The target was an oxidoreductase from the TACK group.

Target sequence: MAQQIFILRDPLRCSGCRLCEVACSLHHEGTVWPEASRIRVFELYPGVDVPQTCAQCRDYPCIKACGQAALRVDEKTGAVIVDEAKCTGCGDCVRACPGKVMRLHPKTGKAMVCDLCGGEPECVKACQDAGFHALQVVPYESVALKIYSIFPEEVARRLHETLYGGEEVFLG

Starting binder sequence: MLKKILKELKKVEFSEEKIKEFLEKYEDIEFEVYPPEEVKNGVIEILLYLEDEEGEKGIVFIYFNKKGKYHYMIQ

Predicted structure:
Amino acid sequence: MAQQIFILRDPLRCSGCRLCEVACSLHHEGTVWPEASRIRVFELYPGVDVPQTCAQCRDYPCIKACGQAALRVDEKTGAVIVDEAKCTGCGDCVRACPGKVMRLHPKTGKAMVCDLCGGEPECVKACQDAGFHALQVVPYESVALKIYSIFPEEVARRLHETLYGGEEVFLG
Amino acid sequence: MLKKILKELKKVEFSEEKIKEFLEKYEDIEFEVYPPEEVKNGVIEILLYLEDEEGEKGIVFIYFNKKGKYHYMIQ
């Protein structure tokens, strides 16, 4: 019955300001700590900033890769949730993540991934308060998700080449 | 449907108004069109709210440039 949510990302509205990373780490860690942010802005090419966080993949490759059953889907929000007591820090989920956004926490060594802030994402609030609107909350059912399995470096490269270099890119 | 829209979109003038007129020909497609000054690099941005034959929904971002070329992402 609860409607799951998704953080819609529009790279061409992203300024690269990284306020989303600030808000994310402040919320989860209590301090501004970019290395512990669960959303990342990939700034691999000039003029293209790719905000990337968990794609909530329909096949959940991170969950399938975890041999400790430490990952689950929160039915309320649709977020992938880490049970740190079960997590061994092995990194299998990191290697399985097609978006490169499942990571090991820099201090605890445990798996770390966007949890949607329980339904009210702080990164979206920060982006919209700053006036950029590169992030927004939509119903999870409204998105297809298959394309977000592409590595963020490749997304950034294709957007840069197509928008500035004249090459067409089809990311679908 | 998406493939047809993308193929025919190449023939549409680089104009927010003309793109809206083109898209209105497709029954039951919800869309948004944004002019170049609201996005980076001088493209017109199109959002299409689509549903495939199996009922799977998707939001398609199409970035259409003044040379008549485009790229798209499906979210």
């Amino acid at each position: 019955m609860a409607q799951q949510i998704f953080i819609l990302r529009d790279p061409l509205r992203c300024s690269g300001c990284r306020l989303c990373e600030v808000a994310c780490s402040l919320h989860h860690e209590g301090t501004v700590w970019p290395e512990a942010s669960r959303i990342r802005v990939f700034e691999l090419y000039p003029g293209v900033d790719v905000p990337q966080t968990c794609a909530q993949c329909r096949d959940y490759p991170c969950i399938k890769a975890c041999g400790q059953a430490a990952l689950r889907v929160d039915e309320k929000t649709g977020a992938v949730i880490v049970d740190e007591a079960k997590c061994t820090g092995c990194g299998d989920c990191v290697r399985a993540c097609p978006g490169k956004v499942m990571r090991l926490h820099p201090k605890t060594g445990k798996a770390m991934v966007c949890d949607l802030c329980g339904g009210e994402p702080e990164c979206v609030k920060a982006c919209q308060d700053a006036g950029f609107h590169a992030l927004q909350v939509v119903p999870y059912e409204s998105v297809a998700l298959k394309i977000y399995s592409i590595f963020p470096e490749e997304v950034a490269r294709r957007l840069h080449e197509t928008l500035y270099g004249g090459e067409e890119v089809f990311l679908g | 449907m998406l493939k047809k829209i993308l193929k025919e979109l190449k023939k549409v003038e680089f104009s927010e108004e003309k793109i809206k007129e083109f898209l209105e020909k497709y029954e039951d497609i919800e869309f948004e069109v944004y002019p170049p000054e609201e996005v980076k690099n001088g493209v017109i941005e199109i959002l299409l709210y689509l549903e495939d034959e199996e009922g799977e929904k998707g939001i398609v971002f199409i970035y259409f440039n003044k040379k008549g070329k485009y790229h798209y992402m499906i979210q």

All structures here were computed, and every statement about binding is a prediction drawn from a modeled interface, not a measurement.

The first step was Met73Leu, in the binder's fourth strand, where methionine had rested against the target's Pro11. Predicted binding was greatly improved, and this became the working design. Leucine kept Pro11 and also reached the target's Val155. A branched, less flexible side chain probably fitted this nonpolar patch more snugly. The binder's loop around Lys40 shifted too, giving up some polar contacts, including a salt bridge to the target's Asp49, while gaining packing on the target's Leu12 and Leu163.

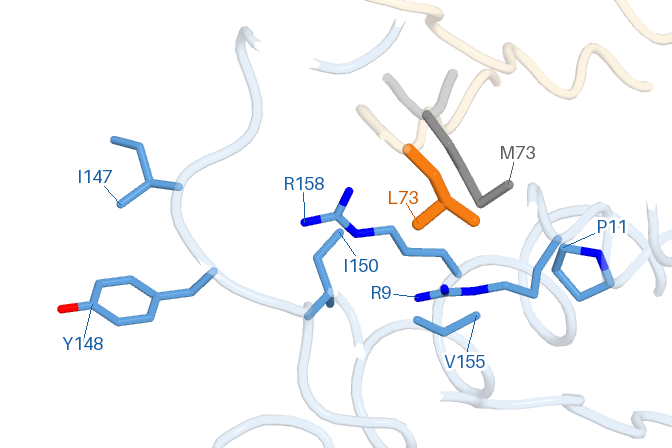
Met73Leu near target Pro11 and Val155, with the old side chain in gray, the new one in orange and target residues in blue. These views use one predicted model apiece and draw its polar contacts as dashes; a bond that most other predictions lack is treated as absent in the text.

The next substitution, Asn41Gly, fell in that binder loop, where asparagine only grazed the target's Leu163. The variant ranked lower. Glycine grazed the same residue, and the loop gained polar contacts, but binder Lys40 and Val43 lost their packing on target Leu163 and Thr162. Glycine may have let the loop settle differently, at some cost in this setting.

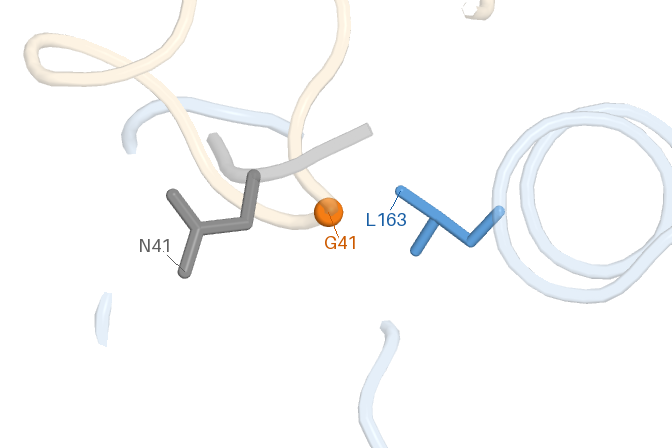
Asn41Gly beside target Leu163.

Glu38Val changed a nearby loop residue that lay at the edge of the target's Arg13. This design was expected to be a much weaker binder. Valine stayed just as marginally in touch with Arg13, and several distant contacts disappeared. Losing a negative charge near an arginine could have mattered, although so light a contact hardly explained the size of the drop.

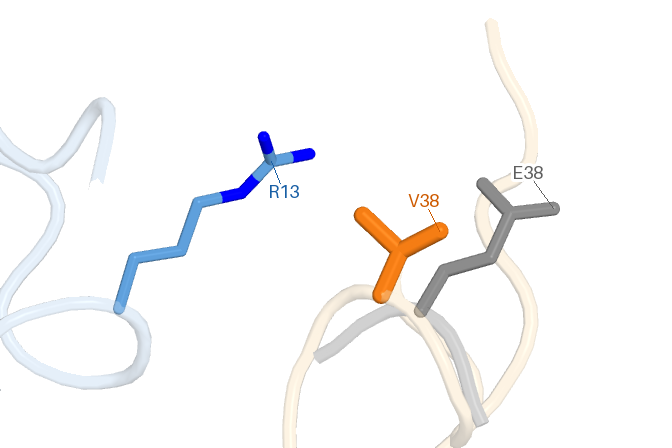
Glu38Val beside target Arg13.

Gly58Glu and Gln75Trp were then made together. Gly58, in the binder's third strand, had brushed target Ser142, Val143 and Leu145. Gln75, the binder's last residue, had packed against target Leu8 and Arg9 and hydrogen-bonded to the Arg9 backbone. The pair was predicted to be severely damaging, and no reliable bound arrangement emerged. Both substitutions added bulk, and tryptophan also removed glutamine's amide, so either could have been responsible.

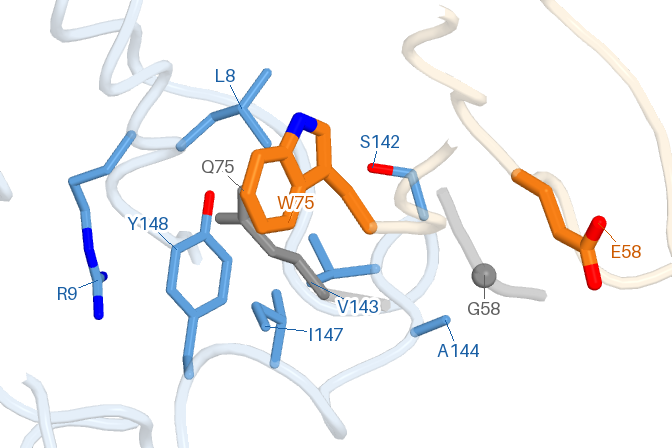
Gly58Glu and Gln75Trp among target Leu8, Arg9, Ser142 and Val143.

In the binder's second strand, Leu50Arg replaced a residue that made only glancing contact with the target's Leu145. It underperformed badly in silico. Arginine found no lasting partner on the target, and binder Asp52 and Lys57 lost their contacts with Leu145. The effect was probably indirect: the leucine may have supported the binder's own fold in a way that a long, charged side chain could not.

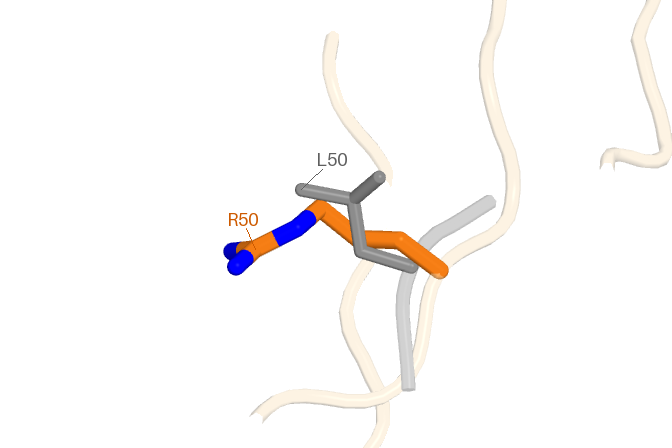
Leu50Arg, with no target residue close enough to be drawn.

Gln75Met came next, on its own, at the residue that packed on target Leu8 and Arg9 and bonded to the Arg9 backbone. Predicted binding was sharply reduced, and the binder could no longer be placed with confidence. Methionine is about as long as glutamine but has no amide, which suggested that this position needed hydrogen bonding as well as shape.

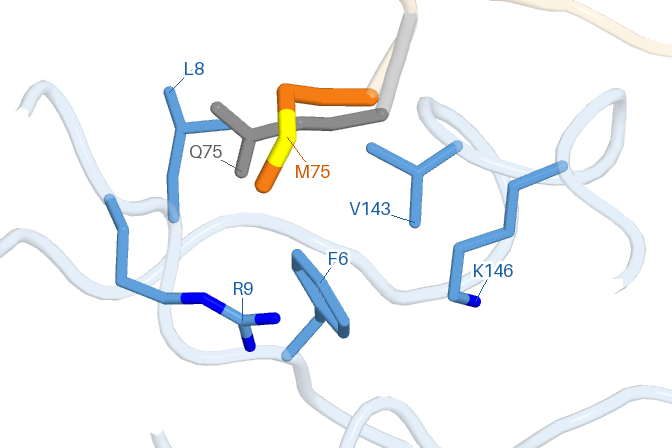
Gln75Met laid onto the earlier design's pose, near target Phe6, Leu8 and Arg9.

The following step, Phe61Met, altered a third-strand residue whose ring lay against the target's Leu8 and Asp10. The result ranked far lower. Methionine still touched both and even added Arg9, but packing was lost elsewhere, at target Leu12, Leu145 and Thr162. A flat, rigid ring may have seated the binder in a way that a flexible chain could not, however many residues it reached.

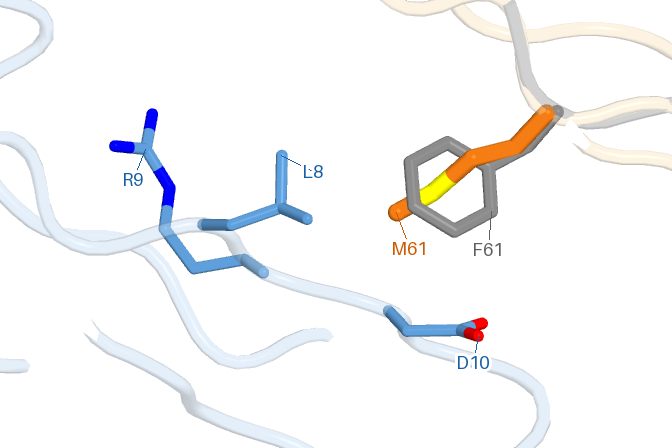
Phe61Met against target Leu8, Arg9 and Asp10.

Two positions along the same strand, Tyr63Glu replaced a ring that packed against target Leu12, Leu159 and Thr162. A far weaker binder was expected, and the prediction offered no trustworthy complex. Glutamate would have put a negative charge among leucines and close to the target's Asp10, so both lost packing and repulsion were plausible causes.

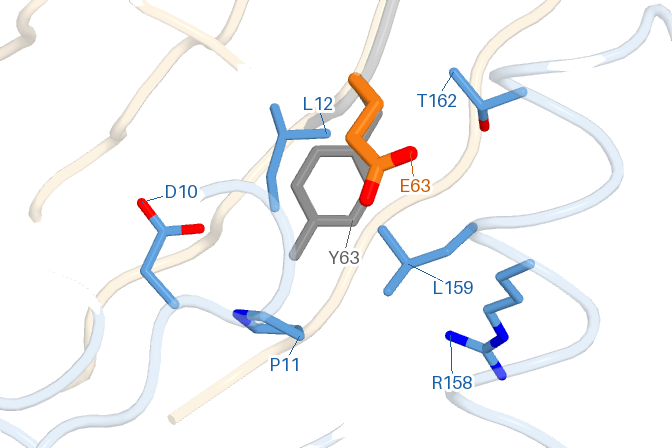
Tyr63Glu laid onto the earlier design's pose, near target Asp10, Leu12, Leu159 and Thr162.

Phe61Leu returned to the ring that covered target Leu8 and Asp10. This substitution was predicted to be highly damaging. Leucine held on to Asp10 but lost Leu8, and packing again fell away at target Leu12, Leu145 and Thr162. Taken with the methionine result, this implied that being hydrophobic was not enough here, and that the ring's size and shape mattered.

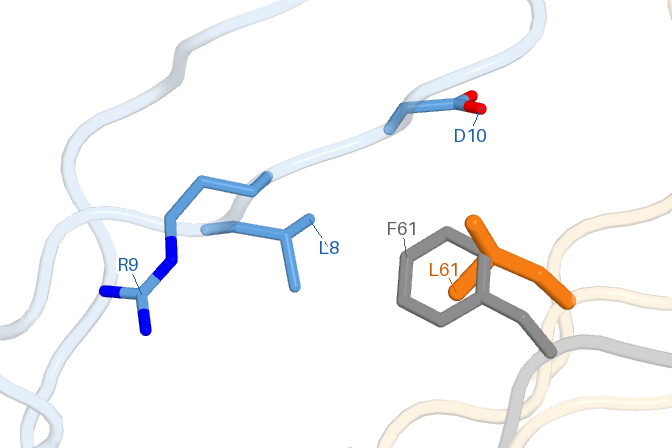
Phe61Leu near target Leu8, Arg9 and Asp10.

His71Phe was in the binder's fourth strand, where histidine packed on the target's Arg158 and Glu161 and hydrogen-bonded to the latter. The variant outperformed the working design in silico and took its place. Phenylalanine gave up Glu161 and lay against Val155, Arg158 and Leu159 along a target helix. Covering that largely nonpolar surface was apparently worth more than the hydrogen bond.

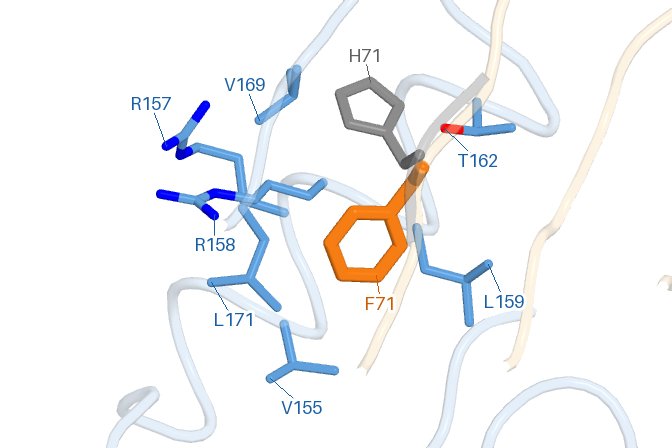
His71Phe beside target Val155, Arg158, Leu159 and Thr162.

The next step combined Lys69Gln with Phe71Ala. Binder Lys69 had no consistent target contact, while Phe71 covered target Val155, Arg158 and Leu159. Predicted binding was reduced. Gln69 just reached target Thr162 and Leu163, and Ala71 packed on those same residues, leaving the ring's former partners. Losing the ring was the likelier cause, though the two substitutions were not separated.

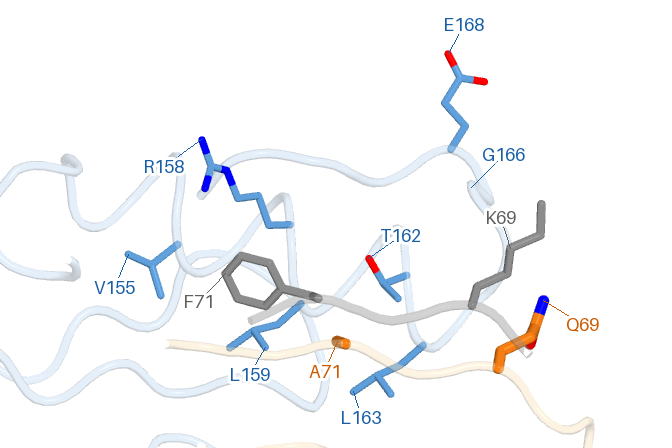
Lys69Gln and Phe71Ala near target Val155, Arg158, Leu159, Thr162 and Leu163.

Tyr70Arg was then paired with Gln75Met. Binder Tyr70 had only skimmed the target's Thr162, whereas Gln75 now packed on target Phe6 and Leu8 and still bonded to the Arg9 backbone. The double variant ranked much lower, with no dependable binding mode. Gln75Met alone had done the same in the earlier design, so it could have accounted for this result, and the effect of Arg70 remained unknown.

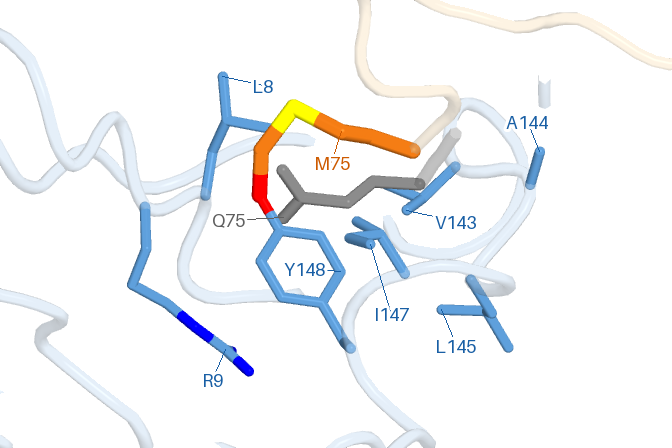
Gln75Met near target Leu8, Arg9 and Tyr148.

Gly58Ala added a methyl group where the binder passed lightly over target Ser142 and Leu145. Predicted binding was essentially unchanged, and the working design kept its glycine. Alanine made only faint contact with target Ser142, Val143 and Ala144. There seemed to be room for a small side chain, but little to gain from one.

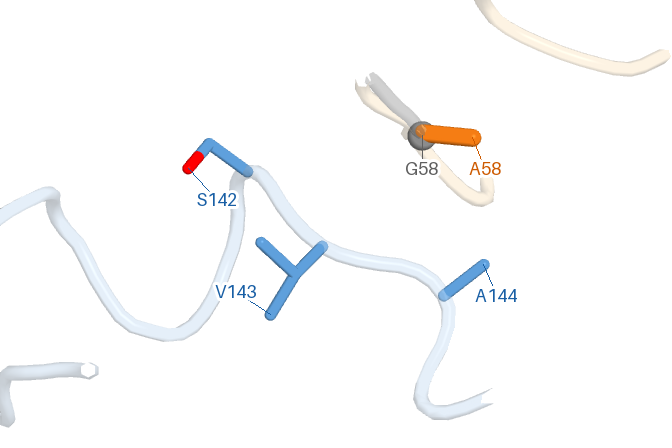
Gly58Ala beside target Ser142, Val143 and Ala144.

Glu45Gln removed a charge from the binder's second strand. The glutamate had formed a salt bridge with target Arg13 and packed on Leu12, while sitting close to the like charge of Asp10. The neutral version was expected to bind much more weakly. Glutamine kept Leu12 and hydrogen-bonded to both Asp10 and Arg13, an arrangement that looked tidier. Yet the attraction to Arg13 appeared to outweigh both the new bonds and any relief from repulsion.

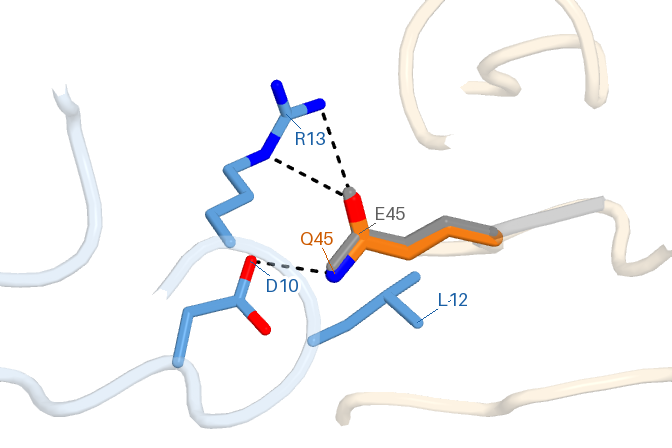
Glu45Gln among target Asp10, Leu12 and Arg13.

With Phe61Lys, a positive charge replaced the binder ring lying over target Leu8 and Asp10. It underperformed by a wide margin in silico, and the binder's position became uncertain. Lysine could in principle have paired with Asp10, but like methionine and leucine it lacked the broad aromatic face that this spot seemed to need.

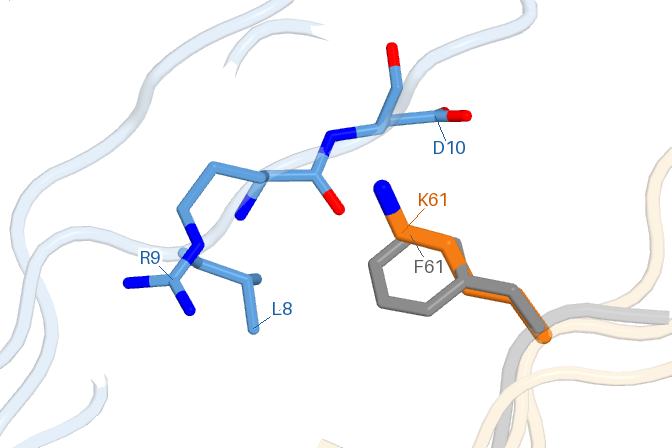
Phe61Lys laid onto the earlier design's pose, near target Leu8, Arg9 and Asp10.

Asn41Gly then reappeared alongside Leu47Ile. Binder Asn41 still only grazed target Leu163, and Leu47, in the second strand, had no regular contact with the target. Together they were predicted to be advantageous, and both entered the working design. Gly41 lightly touched target Leu163 and Tyr164, while Ile47 stayed out of contact. Binder Lys40 gained a hydrogen bond to the target's Cys14 backbone, and Phe71 extended its packing to Thr162.

Isoleucine suits strands and may have adjusted the binder from within. However, it was never tried alone, and the earlier setback with Asn41Gly came before Phe71 was present, so neither substitution could be given the credit.

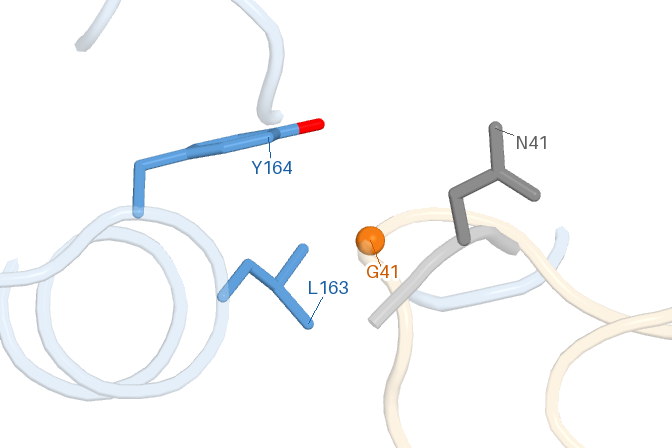
Asn41Gly beside target Leu163 and Tyr164.

Glu45Met revisited the binder residue that bridged to target Arg13, packed on Leu12 and lay near Asp10. This variant ranked lower. Methionine packed against both Leu12 and Arg13 but could not form the salt bridge. Its nonpolar contact may have offered partial compensation, but both neutral replacements pointed to the value of the negative charge.

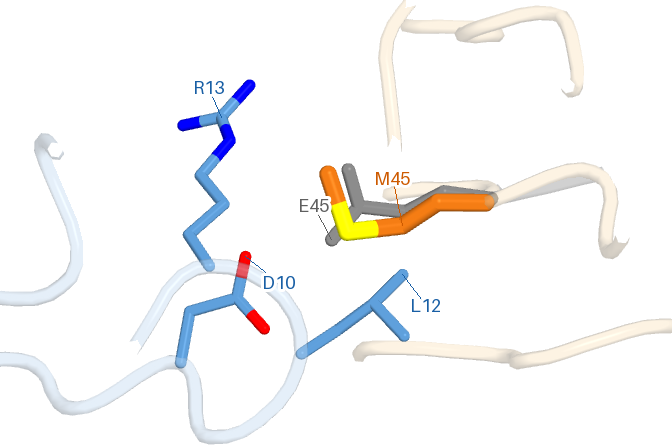
Glu45Met among target Asp10, Leu12 and Arg13.

Phe71Gln put a polar side chain in place of the binder ring spanning target Val155, Arg158, Leu159 and Thr162. Predicted binding was greatly reduced. Glutamine retained Arg158 and Thr162 but lost the hydrophobic Val155 and Leu159, and new polar contacts from binder Lys40 did not make up the difference. The histidine and alanine variants had also missed Val155 and Leu159, supporting the idea that phenylalanine's advantage lay in covering them.

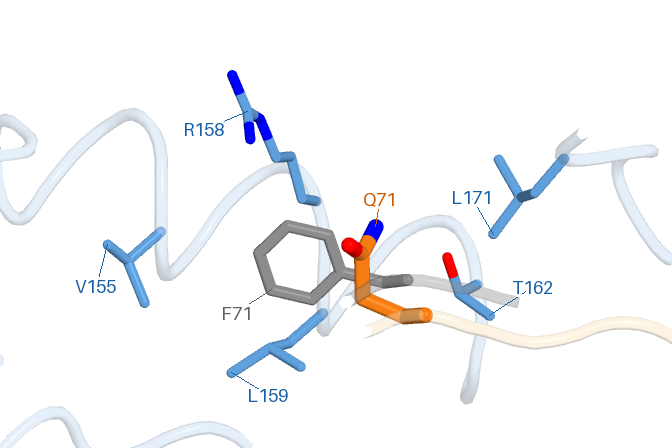
Phe71Gln near target Val155, Arg158, Leu159 and Thr162.

The best design overall carried Asn41Gly, Leu47Ile, His71Phe and Met73Leu. It was expected to be a much stronger binder than the starting design, and its interface was modeled with confidence.

Final binder sequence: MLKKILKELKKVEFSEEKIKEFLEKYEDIEFEVYPPEEVKGGVIEIILYLEDEEGEKGIVFIYFNKKGKYFYLIQ

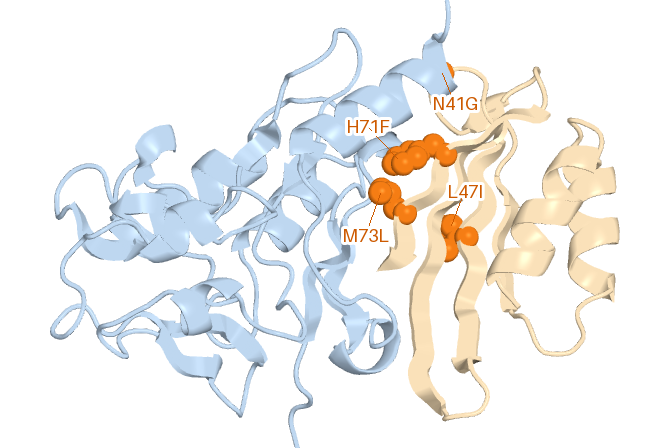
The whole final complex, with the target in pale blue, the binder in pale orange and the side chains that differ from the start as orange spheres.

For this target, the predictions favored a binder that laid well-fitted hydrophobic side chains across the stretch from Leu8 to Leu12 and the helix bearing Val155 and Leu159. On the binder, that meant phenylalanine at position 61 over target Leu8 and Asp10, and tyrosine at 63 against Leu12 and Leu159, where it also hydrogen-bonded to Asp10 in the final model. It also meant phenylalanine at 71 along the helix and leucine at 73 against Pro11 and Val155.

The predictions favored specific polar partners as well: a negative charge at binder position 45 for target Arg13, and glutamine at 75 for the Arg9 backbone. Glycine or alanine suited position 58, where the binder's backbone paired with the target's around Ser142 to Leu145. Gly41 and Ile47 were supported only as a pair.

The changes to avoid, by these predictions, were trading the rings at 61, 63 or 71 for smaller, flexible or charged side chains, neutralizing Glu45, and removing the amide at 75. Light contact did not make a position free to change, since the predictions also favored keeping binder Glu38 and Leu50.